# Editing a nanobody against nicotinamide riboside kinase 1

The target, nicotinamide riboside kinase 1: MKLVVGLGGVTNGGKTTLAEKLKKLLPNCSIIYQDDFFKPESEVETNERGFKQYDVLDALYIEEMVKSIHAWIENPTSSSFSTGDSKVTHDNLRSAQEIHILIVEGFLLYNYEPLNELWNRRYFLTLPYEECKRRRSTRVYQPADPPGYFDGHVWPMYLKHKREFEEKMSNIVYLDGTESQEELLSHMYNDIIQELEIQKSEQVTA

The starting nanobody, numbered sequentially along its chain: QVQLQESGGGLVQAGGSLRLSCAASGNSISNVAMGWYRQAPGKEREFVAAIRFRGRLTYADSVKGRFTISRDNAKNTVYLQMNSLKPEDTAVYYCASLPTRYWGQGTQVTVSS

Structure prediction before any mutation:
Amino acid sequence: MKLVVGLGGVTNGGKTTLAEKLKKLLPNCSIIYQDDFFKPESEVETNERGFKQYDVLDALYIEEMVKSIHAWIENPTSSSFSTGDSKVTHDNLRSAQEIHILIVEGFLLYNYEPLNELWNRRYFLTLPYEECKRRRSTRVYQPADPPGYFDGHVWPMYLKHKREFEEKMSNIVYLDGTESQEELLSHMYNDIIQELEIQKSEQVTA
Amino acid sequence: QVQLQESGGGLVQAGGSLRLSCAASGNSISNVAMGWYRQAPGKEREFVAAIRFRGRLTYADSVKGRFTISRDNAKNTVYLQMNSLKPEDTAVYYCASLPTRYWGQGTQVTVSS
């Protein structure tokens, strides 16, 4: 049994932390990070203000990302997806057939049709502008953001992409990033467990 | 196309330190996710550490607090500083681009007790 979970949302919203906490609680859980598919800096366009255009689809090897998700679906035990321990002894899952869960976390998950075909569940983490900007200002980046980068590129692209996919899609579960990590974790964990139980029931009735 | 060459392996006593280097050529690895993996004889290759887009770091639990991954963009090189080495760290260490598209040839690290 395989479950593919999209964890989208605002940069600095806590997606990575939430995904990594979930991985520790779920059996056979892997994470694919969209940030791993960024093109080299020399291949990313720079606008008139000197801002590297990272927060757009053209900055990503997006077709390779689709291929990586398909590769996981074909062989979820590949060593290329093994990045740490999983809590396979979780009691609510120990009597089931082998379960494999993929969390795909990123900022542009719902704006590319071949990706949209892959999700069993779709989450999107939101955060108010001021809190997102504050969190980004405390994060150490290599290279560091140039002055004005958040307001000139990061936030406008977030709003643009969110508006675009909302015009085309329903069935996204929105998460309020101002809630505690424990509340967000509990919400997603329970929702994922319920989805696994639904799919297990459907396999038995087939 | 990226070519990766590891160096800096060798024999070291338990408790000692080594610094591995992974020199990249053919393309810049600035902001490219890069990782270290290792393989002991008779075991599967396992993840050790990664430096991801904009410097986000991830580590295997077995090496947290002892190993540090870093990158020098000017030298197009990724490093793995290995401190407090244990005999269990004995392996061939491989540098890779993530998601594991390109691999280096590997460098042997042997930790004597």
């Amino acid at each position: 049994m395989k479950l593919v979970v999209g964890l989208g949302g605002v940069t600095n919203g806590g997606k990575t932390t939430l995904a990594e906490k979930l991985k520790k609680l779920l059996p056979n859980c892997s994470i694919i990070y969209q940030d791993d598919f960024f093109k080299p800096e020399s291949e990313v366009e720079t606008n008139e203000r000197g801002f590297k255009q990272y927060d757009v689809l053209d900055a990503l090897y997006i077709e390779e990302m689709v291929k990586s998700i398909h590769a996981w679906i074909e062989n979820p035990t590949s060593s290329s997806f093994s990045t740490g321990d999983s809590k396979v002894t979780h009691d609510n899952l120990r009597s089931a057939q082998e379960i494999h869960i993929l969390i795909v976390e990123g900022f542009l998950l719902y704006n590319y049709e071949p990706l949209n075909e892959l999700w069993n569940r779709r989450y999107f983490l939101t955060l108010p502008y001021e809190e997102c900007k504050r969190r980004r200002s405390t994060r150490v980046y290599q290279p560091a953001d140039p002055p004005g980068y958040f307001d000139g590129h990061v936030w406008p692209m977030y709003l643009k992409h969110k508006r675009e996919f909302e015009e085309k899609m329903s069935n996204i579960v929105y998460l309020d990033g101002t809630e505690s990590q424990e509340e967000l974790l509990s919400h997603m964990y329970n929702d994922i467990i319920q989805e696994l139980e639904i799919q297990k029931s459907e396999q038995v009735t087939a | 196309q990226v070519q990766l060459q590891e160096s800096g392996g060798g024999l070291v006593q338990a408790g000692g330190s080594l610094r591995l280097s992974c020199a990249a050529s053919g393309n810049s690895i600035s902001n490219v996710a890069m990782g270290w993996y290792r393989q002991a004889p008779g075991k599967e290759r396992e993840f050790v550490a990664a430096i991801r887009f904009r410097g986000r770091l991830t580590y295997a639990d077995s090496v947290k607090g002892r190993f540090t991954i870093s990158r020098d963009n000017a030298k197009n090189t990724v490093y793995l500083q290995m401190n407090s080495l244990k005999p269990e760290d004995t392996a061939v260490y491989y540098c890779a681009s993530l998601p594991t598209r390109y691999w280096g040839q590997g460098t042997q690290v042997t930790v004597s007790s």

All structures and binding changes here were predicted by computation, and none was confirmed by measurement.

## 1. R54->I and R101->L

In the binder's CDR2, R54 packed on the target's Y141 and formed a backbone hydrogen bond with Q142, despite lying near the like-charged R136. In CDR3, R101 packed on the target's Y61 and made a salt bridge with E64.

Edited by R54->I and R101->L, the binder was predicted to bind far less strongly. No reliable pose emerged. Both edits replaced a long, charged side chain with a shorter hydrophobic one, so either could have been responsible. The starting sequence remained the working design.

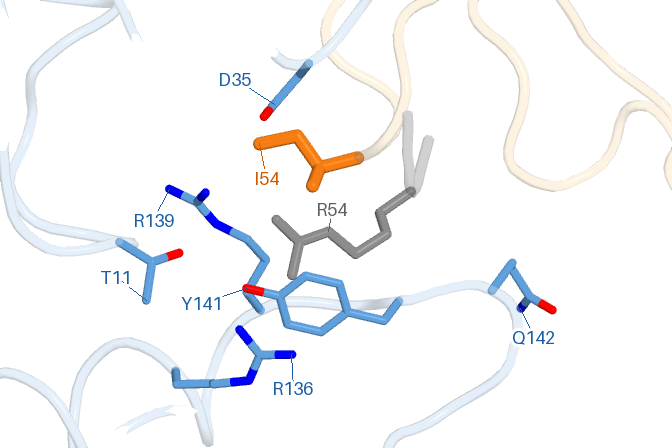
R54->I near the target's R136, Y141 and Q142, with the old side chain gray, the new one orange and target residues blue. Each close-up shows one of several predicted models, with close polar atoms joined by dashes; the text follows the consensus of the predictions, so the two can differ.

## 2. S30->G and G55->R

S30 in CDR1 hydrogen-bonded to the target's E41, while G55 in CDR2 only grazed Q142.

In the S30->G, G55->R variant, the predicted hold on the target was weaker. The pose shifted, G30 had no stable contact, and R55 still only grazed Q142. Losing the serine hydroxyl probably cost a useful bond that the arginine did nothing to replace.

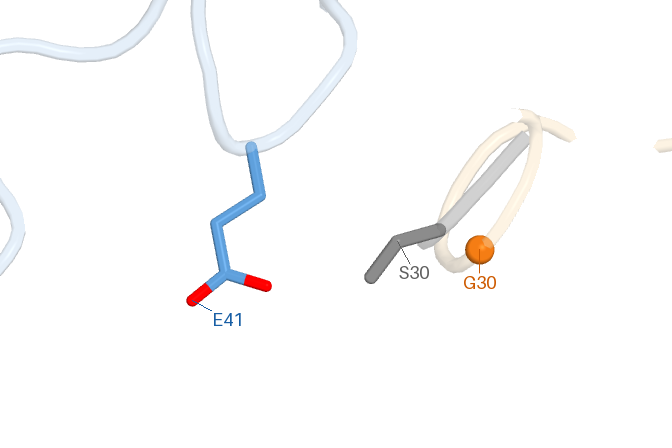
S30->G beside the target's E41.

## 3. F53->Y and R54->L

F53 in CDR2 packed on the target's D35, F38 and Y54, and its neighbor R54 lay against Y141 and Q142.

The computed change in binding for F53->Y with R54->L was a large decrease, and the binder could not be placed with confidence. Tyrosine's hydroxyl may have fitted poorly, but this was also another variant that put a branched hydrophobic residue in place of R54.

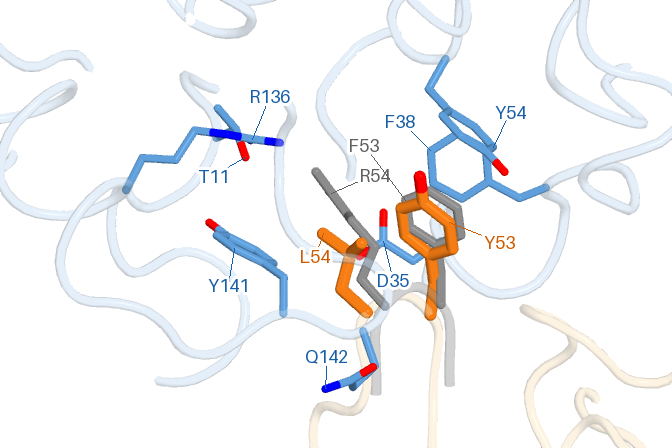
F53->Y and R54->L near the target's D35, F38, Y54 and Y141.

## 4. V32->A and R52->Q

V32 in CDR1 packed on the target's P40. R52 in CDR2 rested on the target's Y33 and formed a salt bridge with D36.

The V32->A, R52->Q variant was expected to fall far behind the working design. It gave no dependable pose. Neutral glutamine cannot form a salt bridge and alanine offers less packing surface than valine, so both edits plausibly hurt.

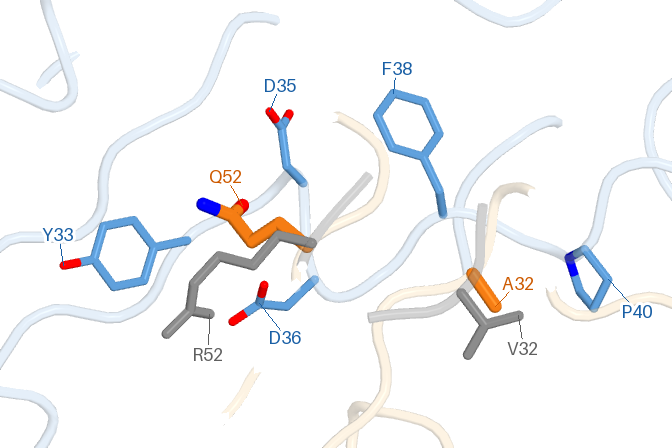
V32->A and R52->Q near the target's Y33, D36 and P40.

## 5. P99->A and T100->I

In CDR3, P99 packed on the target's D36 and F37, and T100 brushed S80.

Modelling indicated that P99->A with T100->I strengthened the interface, and this variant became the working design. The pose shifted, with A99 packing on F37 and I100 making no lasting contact. The binder's R56 left the target's T16, and R101 lost its salt bridge with E64. These contacts did not explain the gain, although removing proline's rigid ring may have let the loop settle more comfortably.

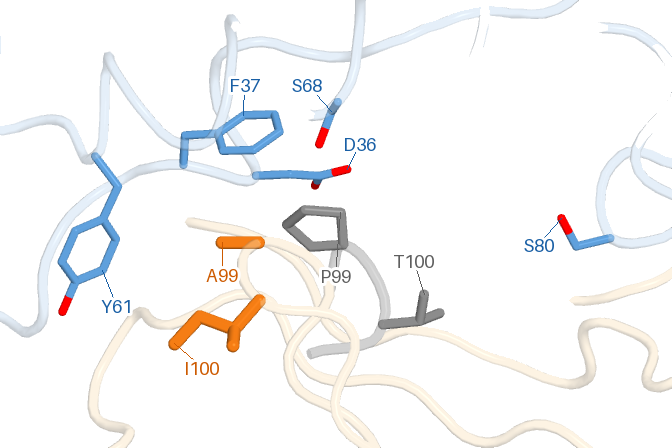
P99->A and T100->I near the target's D36, F37 and S80.

## 6. L98->Y and R101->G

L98 in CDR3 packed on the target's D36. R101 now made only glancing contact with the target's S68 and F81.

With L98->Y and R101->G, the binder was predicted to bind less strongly. Y98 packed on the target's F37, F81 and S82, while G101 had no stable partner. The binder's framework Y37 also packed on F81 and hydrogen-bonded to its backbone. The added contacts may have been outweighed by the loss of leucine's fit or by a glycine loosening the loop.

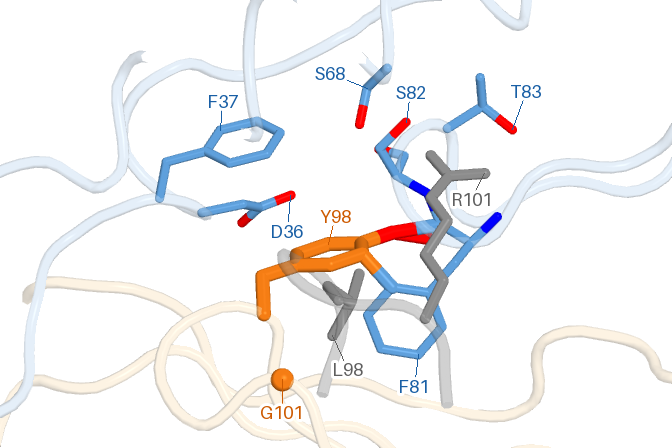
L98->Y and R101->G near the target's D36, F37, F81 and S82.

## 7. L98->H and R101->L

The same CDR3 pair was edited again, with L98 starting against the target's D36 and R101 skimming S68 and F81.

The modelled grip of the L98->H, R101->L variant was weaker. In a shifted pose, H98 packed on the target's Y61, L101 on E64 and I100 on F81. Leucine offers an acidic residue no compensating charge, and position 98 had again left D36, either of which could have mattered.

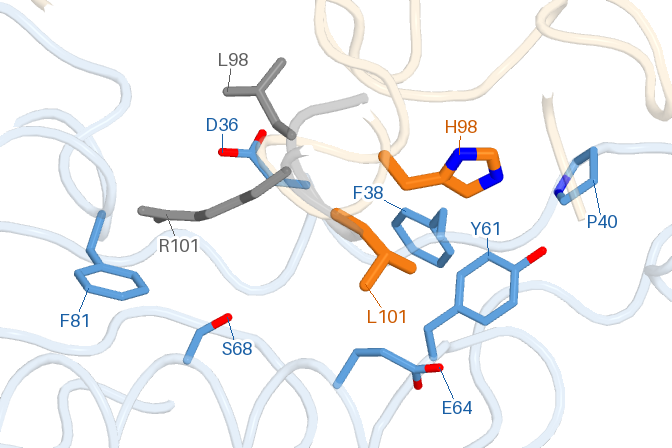
L98->H and R101->L near the target's D36, Y61, E64 and F81.

## 8. R52->L and R54->H

The binder's R52 packed on the target's Y33 and paired with D36, while R54 packed on Y141 close to R136.

For R52->L with R54->H, the predicted change was a steep drop in binding. No credible pose was found. Leucine cannot pair with aspartate, and histidine is shorter than arginine and usually neutral, so CDR2 probably lost both charge and reach.

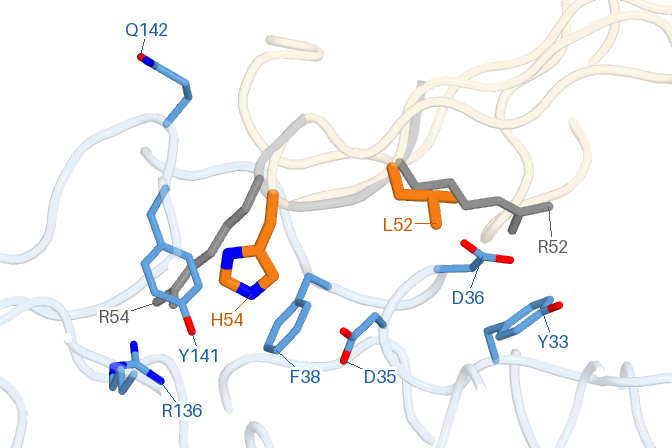
R52->L and R54->H, laid onto the working design's pose, near the target's Y33, D36 and Y141.

## 9. S28->P and R101->Y

S28 in CDR1 lightly touched the target's P40, as R101 did S68 and F81.

The S28->P, R101->Y variant was expected to trail the working design. P28 grazed P40 and S42, Y101 found no steady partner, and L98 stopped packing on the target's D36. Neither new ring gained a firm contact, and the lost packing may have contributed to the decline.

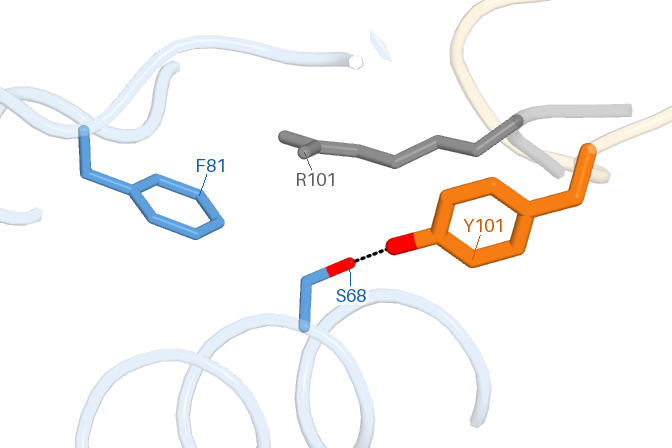
R101->Y near the target's S68 and F81.

## 10. R52->G and F53->K

R52 held the target's Y33 and D36, and F53 sat against the target's D35, F38 and Y54.

The calculation suggested that R52->G with F53->K severely weakened the interface, leaving the binder's position uncertain. Glycine removed the salt-bridging side chain altogether. Lysine put a positive charge next door, but probably could not replace a flat ring among aromatic neighbors.

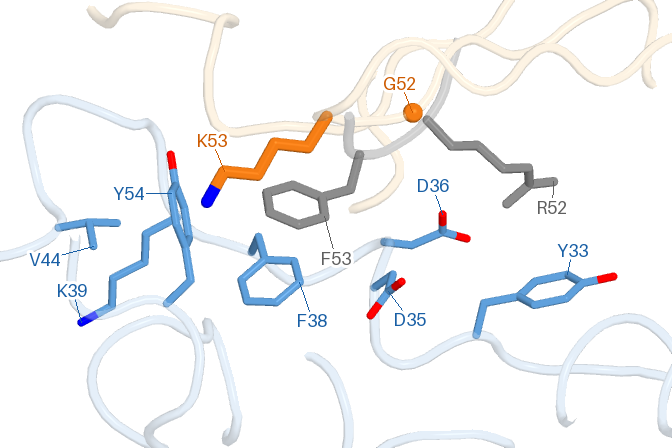
R52->G and F53->K, laid onto the working design's pose, near the target's Y33, D36, F38 and Y54.

## 11. F53->M and R101->F

The ring of F53 contacted the target's D35, F38 and Y54, while R101 lay loosely by S68 and F81.

Given F53->M and R101->F, the binder was predicted to bind much less strongly. M53 kept the target's F38 and Y54 but lost D35, and F101 packed on S68. Flexible methionine seemed an incomplete substitute for the ring, though the edit at 101 may have shared the cost.

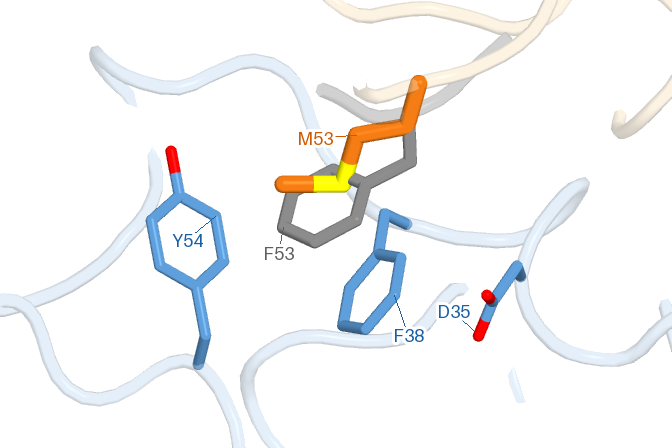
F53->M near the target's D35, F38 and Y54.

## 12. A33->I and F53->M

The binder's A33 in CDR1 packed on the target's D36, beside the patch of D35, F38 and Y54 covered by F53.

In the A33->I, F53->M variant, the computed hold was far weaker. This time methionine at 53 came with no trustworthy pose, hinting that the bulkier isoleucine added a problem, perhaps by crowding D36.

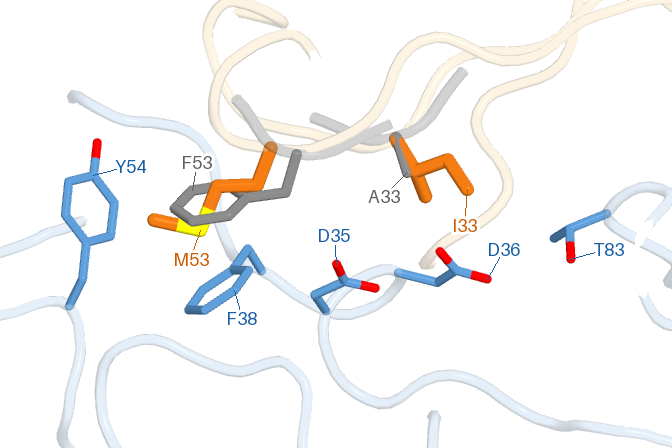
A33->I and F53->M near the target's D35, D36, F38 and Y54.

## 13. S28->Y and A99->T

S28 sat at the fringe of the interface by the target's P40, and A99 packed on the target's F37.

Predicted binding showed about no change for S28->Y with A99->T, and the edits were not kept. Y28 only brushed P40 and S42. T99 packed on the target's F37 and Y61 and hydrogen-bonded to the backbone of D36. The binder's S30 bonded to the backbone of E41 and its Y37 engaged F81, but L98 came off D36. Gains and losses may have cancelled.

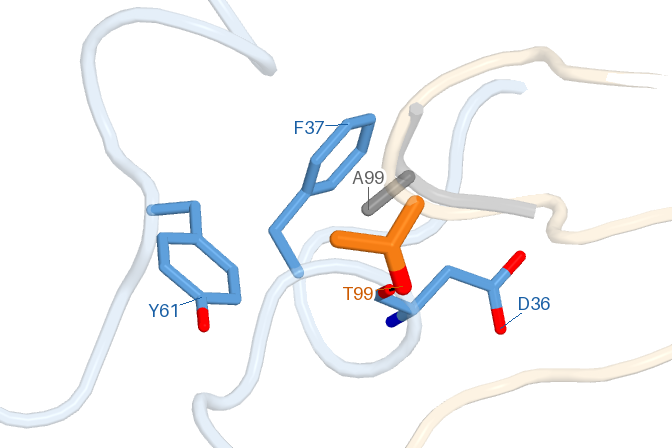
A99->T near the target's D36, F37 and Y61.

## 14. S28->T and N31->G

In CDR1, S28 grazed the target's P40, and N31 hydrogen-bonded to the target's Y54.

The S28->T, N31->G variant was expected to come out ahead, and it became the working design. T28 lightly touched P40 and S42, while G31 gave up the hydrogen bond and just reached F38 and K39. The binder's D61 also came near the target's like-charged D85. The contacts offered no clear explanation, though glycine may have allowed a more favorable backbone shape.

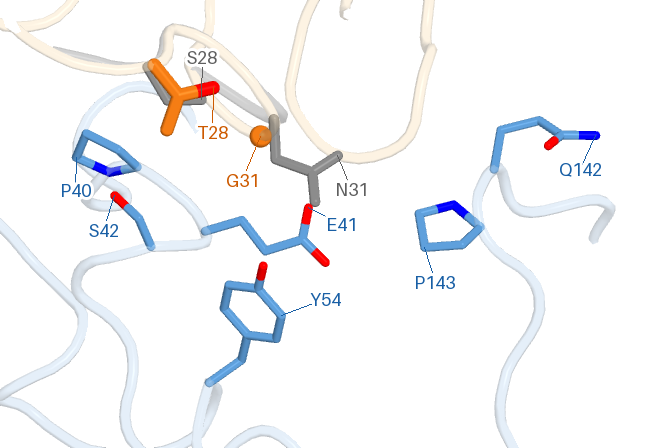
S28->T and N31->G near the target's P40, S42 and Y54.

## 15. Y59->F and R101->K

Y59 in CDR2 skimmed the target's D85. In the new working design, R101 hydrogen-bonded to the backbone of the target's S80.

According to the model, Y59->F with R101->K left the interface about as strong, so the working design stood. F59 grazed G84, and K101 touched S80 only lightly. Both edits were conservative, preserving a ring and a positive charge, and the bond to S80 appeared dispensable.

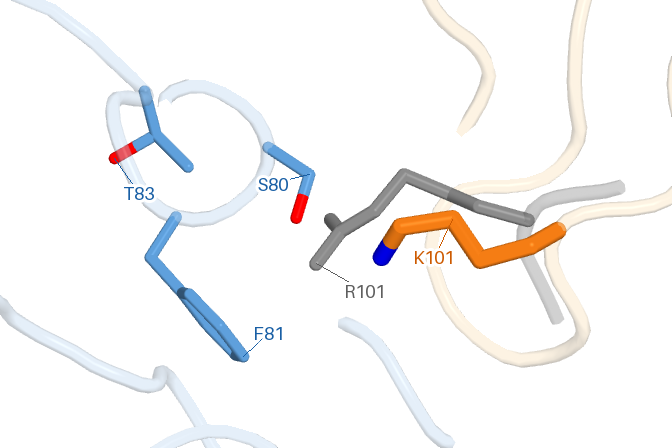
R101->K near the target's S80 and F81.

## 16. R54->H and L98->Y

R54 now had a salt bridge with the target's D145, as well as its packing on Y141, backbone bond with Q142 and proximity to R136. L98 packed on the target's D36.

Carrying R54->H and L98->Y, the binder was predicted to bind far less strongly. H54 kept only Y141, and Y98 packed on D36 and F81. As the pose shifted, the binder's N27 met P40, but its F47 left T83 and G84 and its R52 lost a bond to the backbone of T83. The loss was larger than in the earlier L98->Y variant, suggesting that arginine's reach and charge at 54 mattered.

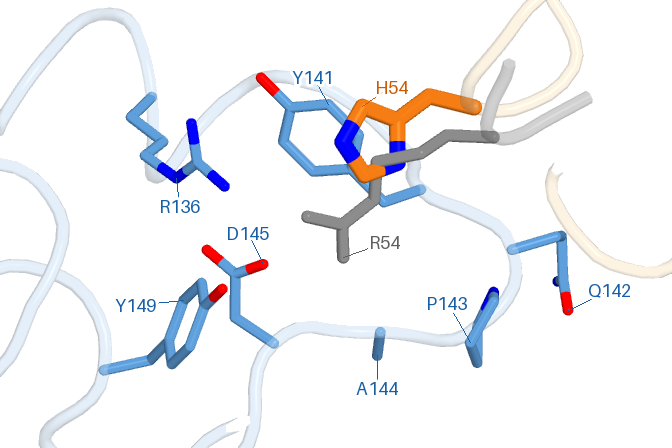
R54->H near the target's R136, Y141, Q142 and D145.

## 17. A99->N and R101->Y

A99 rested on the target's F37, and R101 bonded to the backbone of S80.

The predicted hold of the A99->N, R101->Y variant was weaker. N99 still packed on F37, while Y101 traded the bond to S80 for packing on the target's Y61 and E64. A polar amide may have suited F37 less well than a methyl group, or the lost charge at 101 may have been the cause.

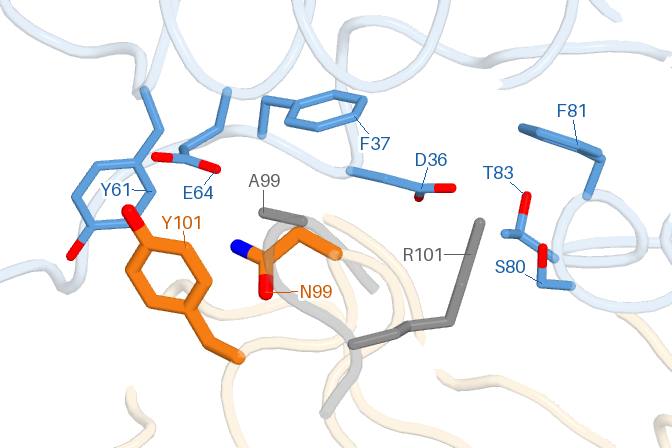
A99->N and R101->Y near the target's F37, Y61, E64 and S80.

## 18. N27->T and F53->T

N27 in CDR1 hydrogen-bonded to the target's S42 and E43, and F53 covered the target's D35, F38 and Y54.

The computed effect of N27->T with F53->T was a large decrease in binding. T27 only brushed P40, and T53 retained just F38. The binder's R54 came near the target's like-charged R139, F47 left G84, and R101 lost its bond to S80. Threonine was probably too short to do either original residue's job.

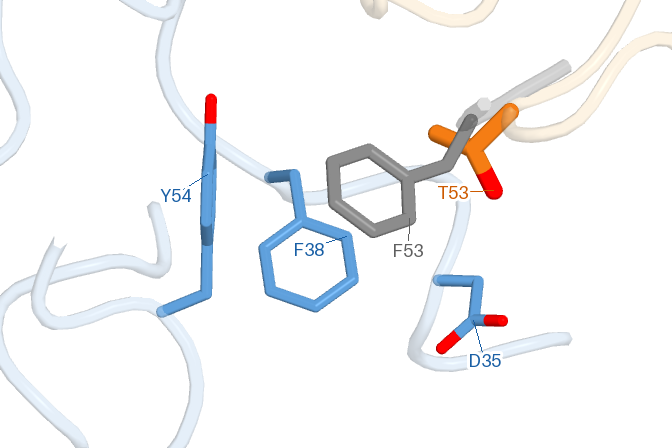
F53->T near the target's D35, F38 and Y54.

## What the predictions favor

The best design came from variant 14 and carried S28->T, N31->G, P99->A and T100->I. It had a confidently modelled interface and was predicted to bind far more strongly than the start.

Its sequence: QVQLQESGGGLVQAGGSLRLSCAASGNTISGVAMGWYRQAPGKEREFVAAIRFRGRLTYADSVKGRFTISRDNAKNTVYLQMNSLKPEDTAVYYCASLAIRYWGQGTQVTVSS

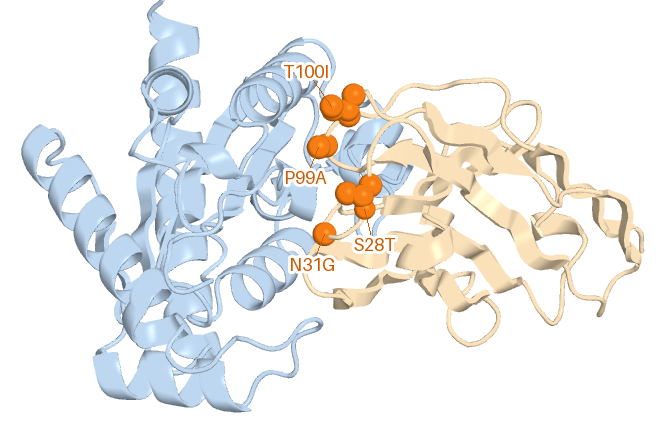
The final complex, with the target pale blue, the binder pale orange and side chains that differ from the start shown as orange spheres.

Edits always came in pairs, so preferences at single positions are inferences. The clearest lay in CDR2, where every variant that altered position 52, 53 or 54 fared far worse. The predictions favor arginine at 52 to pack on the target's Y33 and pair with D36, and phenylalanine at 53 against D35, F38 and Y54. At 54 they favor arginine to lie on Y141 and reach D145, despite the nearby R136.

In CDR1, they favor hydrogen-bonding side chains at 27 and 30 for the target's E41, S42 and E43, valine at 32 on P40, and a small residue at 33 against D36. In CDR3, they favor leucine at 98 on D36, a small side chain at 99 on F37, and arginine or lysine at 101. The binder's framework also contributed to the final model, with R45 bonding to the target's S79, F47 packing on S82 through G84, and K64 pairing with D85.

The predictions argue against disturbing the CDR2 core, placing rings at 98 or removing the positive charge at 101. They also caution against judging an edit by its new contacts alone, since both improvements came from changes in the flanking loops that gave up an existing interaction.